# Reading the interface between a minibinder and a phage protein

The target was a phage protein with this sequence: MLDLARVKIHLKVDDDEEDQLIGGYLESAKSHVAMHCDRVLVEADPVEPEQMGLTPDVEQAILLLVGHWYANREAVVIGAAPSAVPLAVERLLWYRKRF

The starting minibinder had this sequence: SEEEEDEELLEEIDERLDEIFKHQLEEYLRRVRRKLKKLGVEDVEEKLEEVERGVRRHRREIRPELKREMFKVQKAIQR

Here is the predicted structure of the unmutated complex.
Amino acid sequence: MLDLARVKIHLKVDDDEEDQLIGGYLESAKSHVAMHCDRVLVEADPVEPEQMGLTPDVEQAILLLVGHWYANREAVVIGAAPSAVPLAVERLLWYRKRF
Amino acid sequence: SEEEEDEELLEEIDERLDEIFKHQLEEYLRRVRRKLKKLGVEDVEEKLEEVERGVRRHRREIRPELKREMFKVQKAIQR
Repeated sequence: MLDLARVKIHLKVDDDEEDQLIGGYLESAKSHVAMHCDRVLVEADPVEPEQMGLTPDVEQAILLLVGHWYANREAVVIGAAPSAVPLAVERLLWYRKRF
Repeated sequence: SEEEEDEELLEEIDERLDEIFKHQLEEYLRRVRRKLKKLGVEDVEEKLEEVERGVRRHRREIRPELKREMFKVQKAIQR
């Protein structure tokens, strides 16, 4: 299960001051990955082909996105600007997409 | 040192990528096998060997970029 507590461990955050912010990043990353693969992300017993689970590749993709956004949380985020992280996520999930 | 920490992080990333790729290959080949059998294709196992070689080649091609981006994100988190 990839919840807020696990994400905070990944980010090395040990207080609660940014829980709403980090929780928002987690939800956005889950949505991003689900949309990319054209599947619904579920925690257990995914029904192919419409659903996918939290396999190691999906988990890593989510953590890459959250880590990227969190590390840049104080800077101006250029949503349309080039970033290698979305490309890395796309490559990581290539074989997760529906065929 | 920072150099020792960086080397340890890169090793962790390599181990993580190995785990991810192993899992992905096993699942992908299982899905391809199921699809080929449903379509009635002969020589399923020969085609799966060809698919596996293609997947392994693609993984070698993308691995440097994945590793670099994972490293950059992790370093940015650790400040």

All structures and changes in binding described here were predicted by computation, and none was confirmed by measurement.

## The polar contacts of helix 1

Under the binder mutations R16L and A76P, predicted binding to the target was worse, so the starting design remained the parent sequence. On helix 1, binder R16 had formed a salt bridge with target E59 and hydrogen bonds to target Q60 and the P56 backbone. On helix 2, A76 had only grazed target A71. The variant could not be placed reliably. Leucine cannot make those polar bonds, but the proline, which tends to disrupt helices, may have been the greater problem.

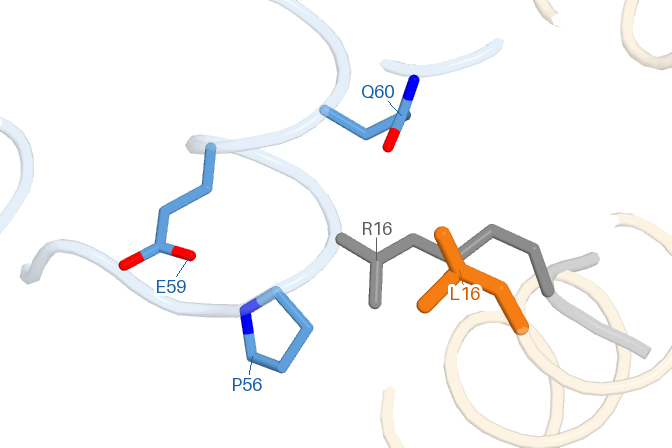
R16L is shown near target P56, E59 and Q60, with the old side chain gray, the new one orange and the target's residues blue. The close-ups each come from a single predicted structure, whose polar contacts are dashed; the description keeps to bonds found in a majority of the models.

The predicted affinity of the E27D and K38R variant came out ahead of the parent sequence, and both mutations were kept. The shorter D27 retained the salt bridge to target R96, although it lay near the like charge of target E48. Binder position 38 had no stable contact before or after, while binder Q24 gained packing against target Y95. These contacts did not clearly explain the improvement.

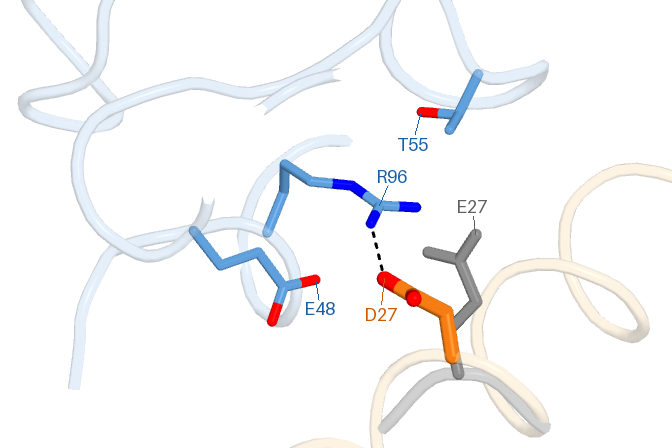
E27D is shown with target E48, T55 and R96.

## Both helices around target L92 and Y95

For the variant with Q24R, Y28I, E69L and I77K, the computed strength of binding shrank sharply. Binder Q24 had hydrogen-bonded to target D57 and the L92 backbone, and Y28 had rested against target Y95 and F99. On helix 2, E69 had bonded to the target backbone at L87 and A88, while I77 lay against target L11 and G67. With so much changed and no dependable bound structure, no single mutation could be blamed.

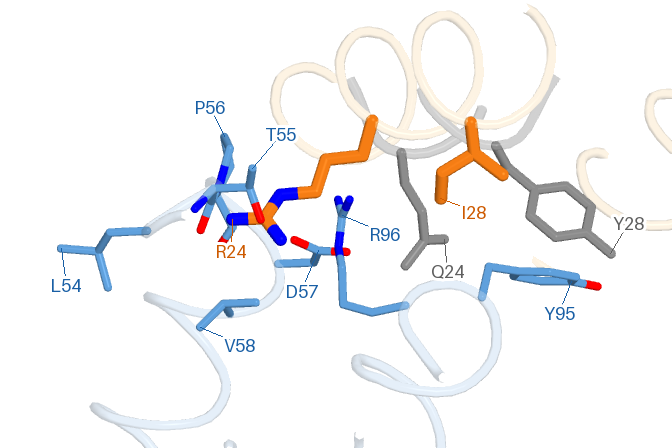
Q24R and Y28I are laid onto the earlier design's pose near target D57, Y95 and R96.

Next came R16N with R31D, a pair predicted to reduce binding greatly. Binder R31 had packed against target E48 and F99 and donated a hydrogen bond to the target Y95 backbone. Aspartate would offer no such donor and could repel target E48, while asparagine could not replace the salt bridge from binder R16. These were only possible causes, since the variant's position on the target was uncertain.

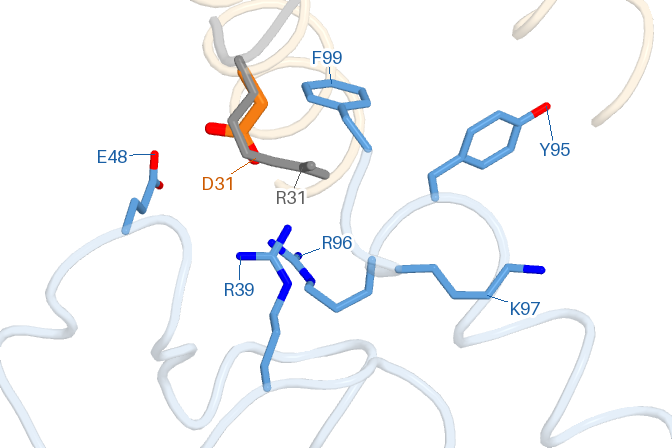
R31D is laid onto the earlier design's pose among target R39, E48, Y95, R96 and F99.

Where H58Y and E69I were made, the binder's expected affinity fell steeply. Binder H58 had nestled against target W94 and Y95 and hydrogen-bonded to the latter. The larger tyrosine may have fitted poorly there, and an isoleucine side chain could not replace the bonds from binder E69 to the target backbone. No convincing complex emerged to distinguish these explanations.

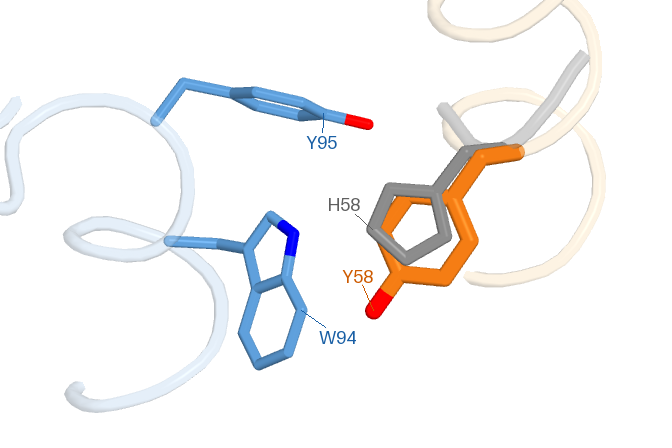
H58Y is superimposed on the earlier design's pose beside target W94 and Y95.

## The binder's outer positions and the target's C-terminal end

Under L25R, K37E, G54I and K72I, modelled binding was far better, and all four joined the parent sequence. None of these positions touched the target consistently, before or after. Elsewhere, binder R31 gained a hydrogen bond to the target K97 backbone and binder E69 gained a salt bridge to target R91, while binder R30 lost one to target E48. The benefit was probably indirect. Replacing a flexible glycine may have steadied helix 2, for example, although G54I was never tested alone.

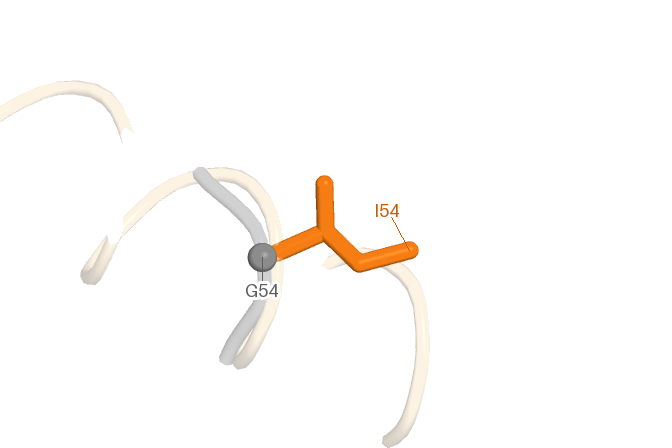
G54I is shown with no target residue close enough to be drawn.

Set against this new parent sequence, the R31L and E65Q variant came out behind in predicted affinity. Binder Q65 still leaned on target R91, as the glutamate had. L31, however, only brushed target E48, giving up arginine's salt bridge to it, the packing against target F99 and the hydrogen bonds to the target backbone at Y95 and K97. That made position 31 the likelier cause, even though leucine removed a positive charge from beside target R39 and R96.

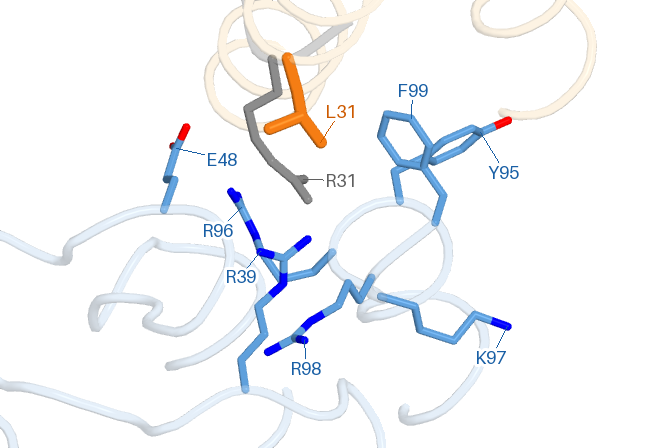
R31L is shown among target R39, E48, Y95, K97 and F99.

## The central patch and the face of helix 2

For the I20R and V32M variant, the predicted strength of binding dropped a long way, and no trustworthy binding arrangement was found. Binder I20 had sat among target P56, D57, Q60 and L92, whereas V32 had scarcely reached target F99. A plausible reading was that a long, charged arginine fitted badly into the space isoleucine had filled, since burying a charge means stripping away its water.

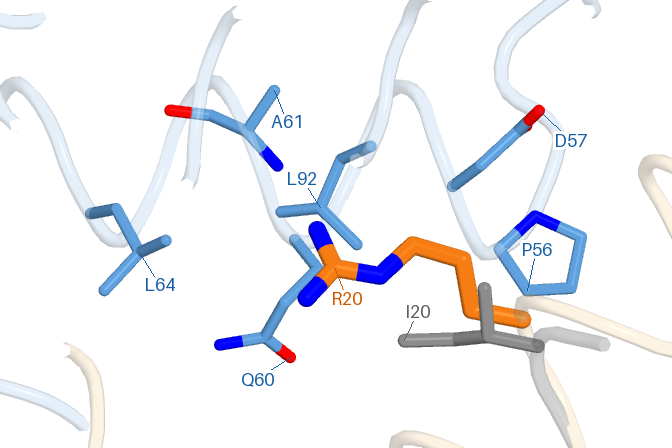
I20R is laid onto the earlier design's pose among target P56, D57, Q60 and L92.

The next variant combined V55I, H58V, E69D and V73L, and the prediction was much weaker binding. These mutations ran along helix 2, where V55 had met target Y95, H58 target W94 and Y95, and V73 target L64 and G67. Binder E69 had reached both the target's L87 and A88 backbone and its R91 side chain. Aspartate keeps the charge but may have been too short for that job. The bound structure was too uncertain to apportion the loss.

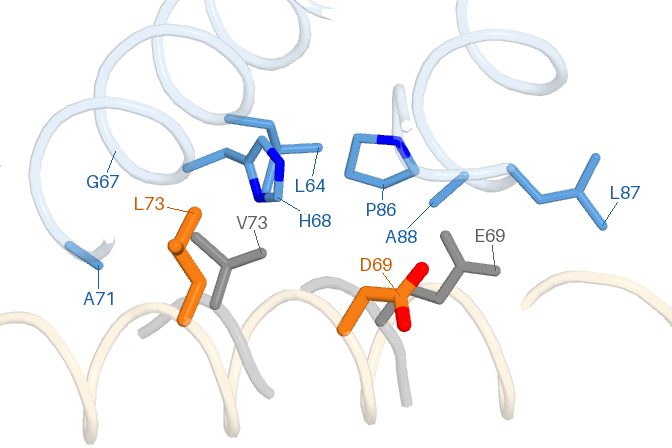
E69D and V73L are shown near target L64, G67, H68, L87 and A88.

Where I20K, Q24W, E69V and A76F were made, computed affinity fell heavily, and the binder had no reliable placement. Lysine put a charge at the packed position 20, while tryptophan and valine replaced the hydrogen-bonding side chains of binder Q24 and E69. Phenylalanine added bulk near target A71. Any of these could have contributed.

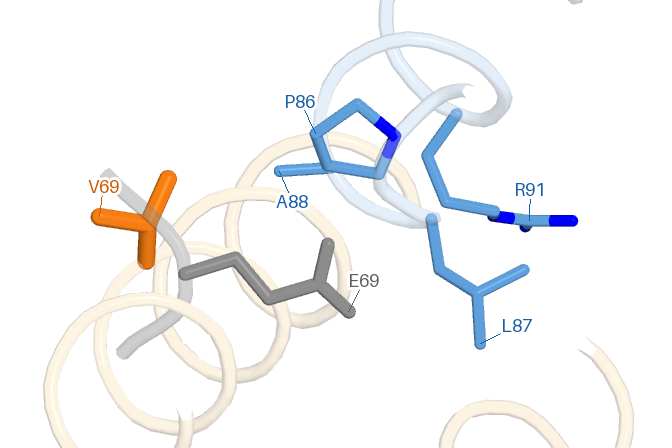
E69V is shown beside target P86, L87, A88 and R91.

Under R16L and V73I, predicted binding was far worse. Binder L16 traded arginine's polar bonds for packing against target Q60. I73 stayed on target L64 but touched target P86 in place of G67. Farther away, binder Q24, R31 and K35 lost contacts with target Y95, K97 and F99, respectively. Extra bulk at position 73 may have shifted how the binder sat, though this pair could not separate that effect from the loss of arginine.

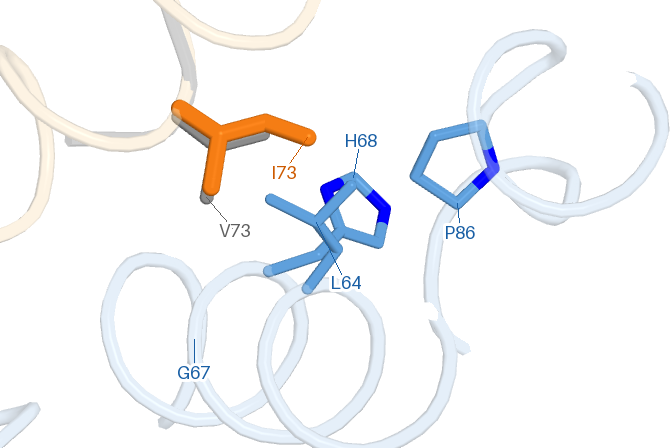
V73I is shown with target L64, G67, H68 and P86.

## The target's stretch from A88 to F99

The modelled affinity of the R31D and V32F variant came out behind that of the parent sequence. Binder D31 made a hydrogen bond to target Y95 but faced target E48 with a like charge, where arginine had formed a salt bridge. F32 found no lasting contact despite its size, and binder Y28 and K35 both came away from target F99. Repulsion and looser packing around the target's tail were reasonable explanations.

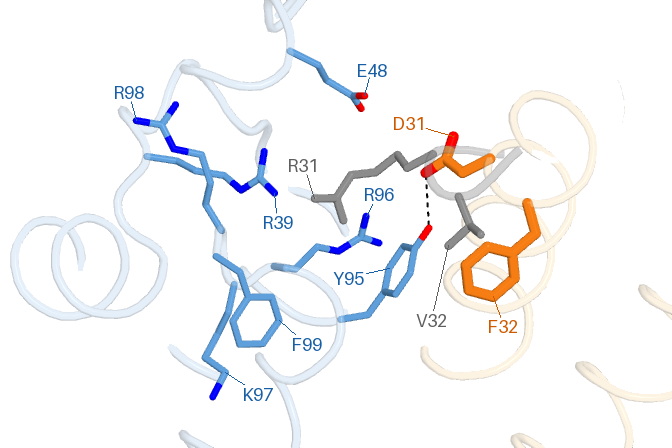
R31D and V32F are shown near target E48, Y95, R96 and F99.

For the R34K and L66G variant, the expected strength of binding shrank drastically, with no well-defined complex to inspect. Binder R34 had made only glancing contact with target E48, but L66 had packed against target A88 and L92. Glycine removes that hydrophobic side chain and makes a helix more flexible, so L66G seemed the likelier cause.

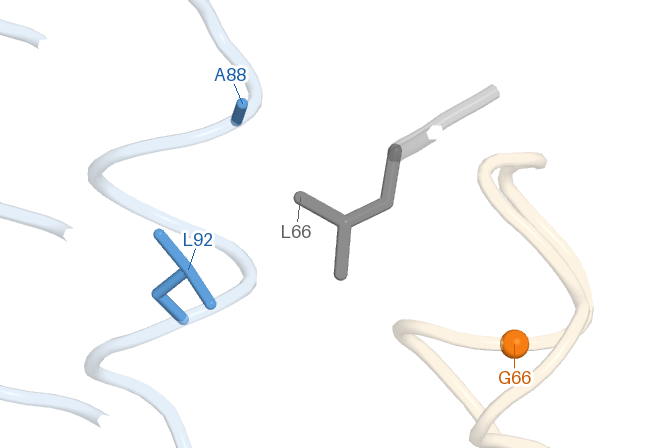
L66G is superimposed on the earlier design's pose beside target A88 and L92.

Then came D27L with Y28L, predicted to reduce binding severely. Binder L27 still touched target R96 but could not form the salt bridge. L28 kept contact with target Y95 yet no longer reached target F99, and binder R31 lost its packing against target E48 and its bond to the target Y95 backbone. Leucines apparently could not stand in for the combination of an acid and a broad aromatic ring.

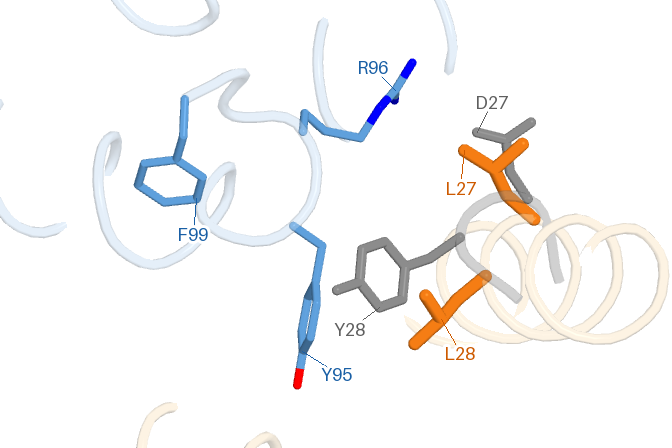
Y28L and D27L are shown with target Y95, R96 and F99.

## Around target P56 and the edges of the interface

Where H23Q and R59Q were made, the binder's predicted affinity climbed, and both mutations entered the parent sequence. Binder Q23 packed against target P56 as histidine had, and Q59 lightly touched target Y95, where arginine had made no consistent contact. Binder D27 gained packing against target R96, and binder R31 no longer sat close to that positive residue. Eased repulsion may have helped, but neither mutation could be credited alone.

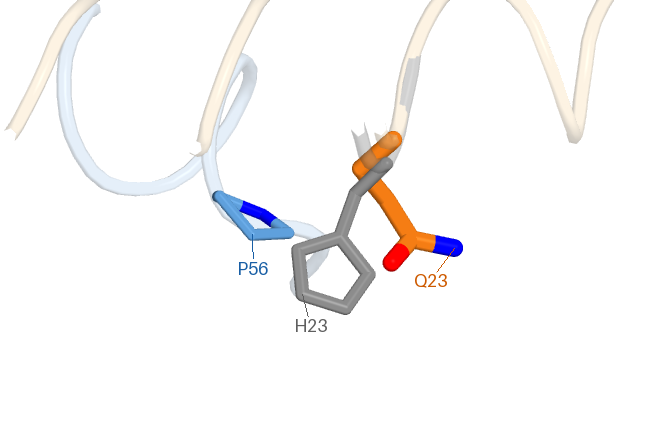
H23Q is shown beside target P56.

Under I20F and R31D, computed binding was far worse than for the updated parent sequence. Binder F20 touched the same target residues as isoleucine, but binder R16 lost its salt bridge to target E59 and binder Q23 left target P56, suggesting that the ring displaced its neighbours. D31 again lay near the like charge of target E48 and lacked arginine's backbone bonds. New contacts from binder R34 to target E48 and binder I77 to target H10 evidently did not compensate.

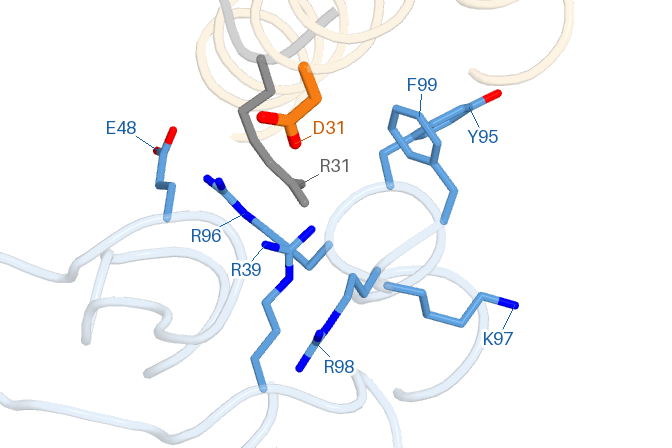
R31D is shown among target R39, E48, Y95, K97 and F99.

The predicted affinity of the R16L and Q78H variant came out about even, and the parent sequence was retained. Binder L16 again exchanged polar bonds for packing against target Q60, which binder M70 no longer touched. H78 rested on target K12 as glutamine had. Unless histidine masked a loss, the bonds made by binder R16 were dispensable here. That pointed toward A76P and V73I in the earlier R16L variants, although those had different parent sequences.

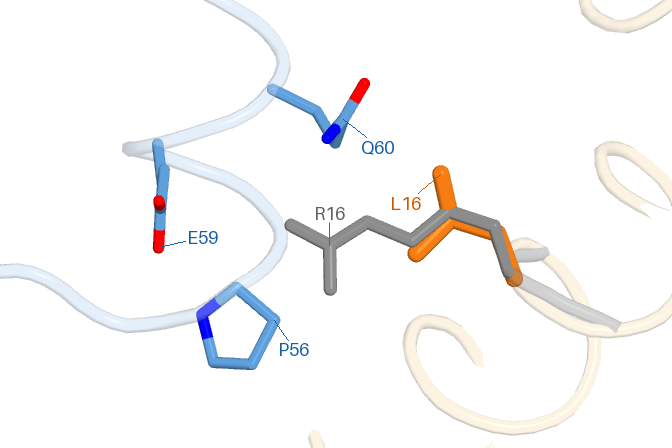
R16L is shown with target P56, E59 and Q60.

For the Q23M and Q78W variant, the modelled strength of binding persisted at about the same level, and neither mutation was kept. Binder M23 spread across target T55, P56 and D57, while W78 stayed against target K12. Meanwhile, binder D27 lost its packing against target R96, and binder R31 was again close to that like charge. These changes may have cancelled, or simply mattered little.

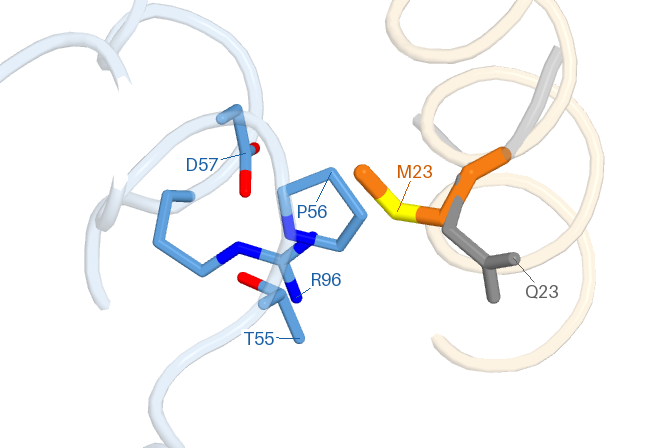
Q23M is shown near target T55, P56, D57 and R96.

## The whole interface

The best design overall was the H23Q and R59Q variant, which also carried L25R, E27D, K37E, K38R, G54I and K72I. It was predicted to bind far better than the starting design, in a complex modelled with confidence.

Its sequence was: SEEEEDEELLEEIDERLDEIFKQQREDYLRRVRRKLERLGVEDVEEKLEEVERIVRRHQREIRPELKREMFIVQKAIQR

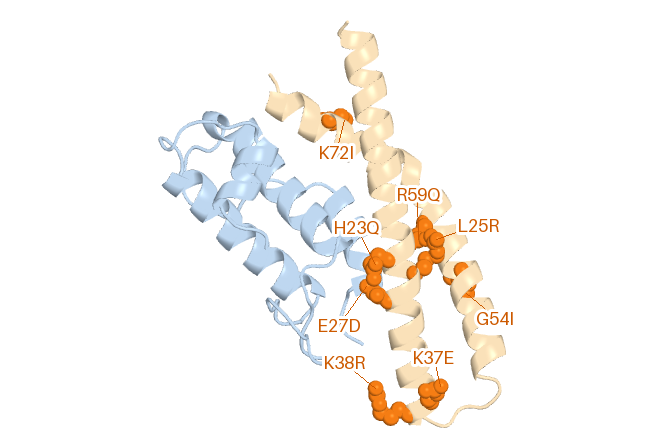
The whole final complex is shown with the target pale blue, the binder pale orange and the side chains that differ from the start as orange spheres.

On this target, the predictions favored a binder whose two helices supplied well-fitted nonpolar side chains. Binder I20 and L66 met around target L92, M70 and V73 covered target L64, and I77 reached target L11. Binder Y28, V55 and H58 surrounded target Y95, with the two rings extending to target F99 and W94. Support for individual positions was indirect, because mutations always came in groups and binder M70 was never varied.

Around this packing, the predictions favored specific polar partners: glutamine at binder position 24 for target D57, an acid at 27 for target R96, arginine at 31 for target E48 and the backbone near the target's tail, and glutamate at 69 for target R91 and the L87 and A88 backbone. Binder positions 23 and 78 accepted several side chains, and 16 accepted leucine in one setting. Positions without direct contacts also deserved attention, since they gave the largest predicted gain.

The predictions went against variants that put a positive charge or a large ring at binder position 20, leucine or aspartate at 31, an aliphatic residue at 28, a replacement for histidine at 58, a shorter or nonpolar residue at 69, or more bulk at 73. They also disfavored those that introduced glycine or proline into the contacting face of helix 2.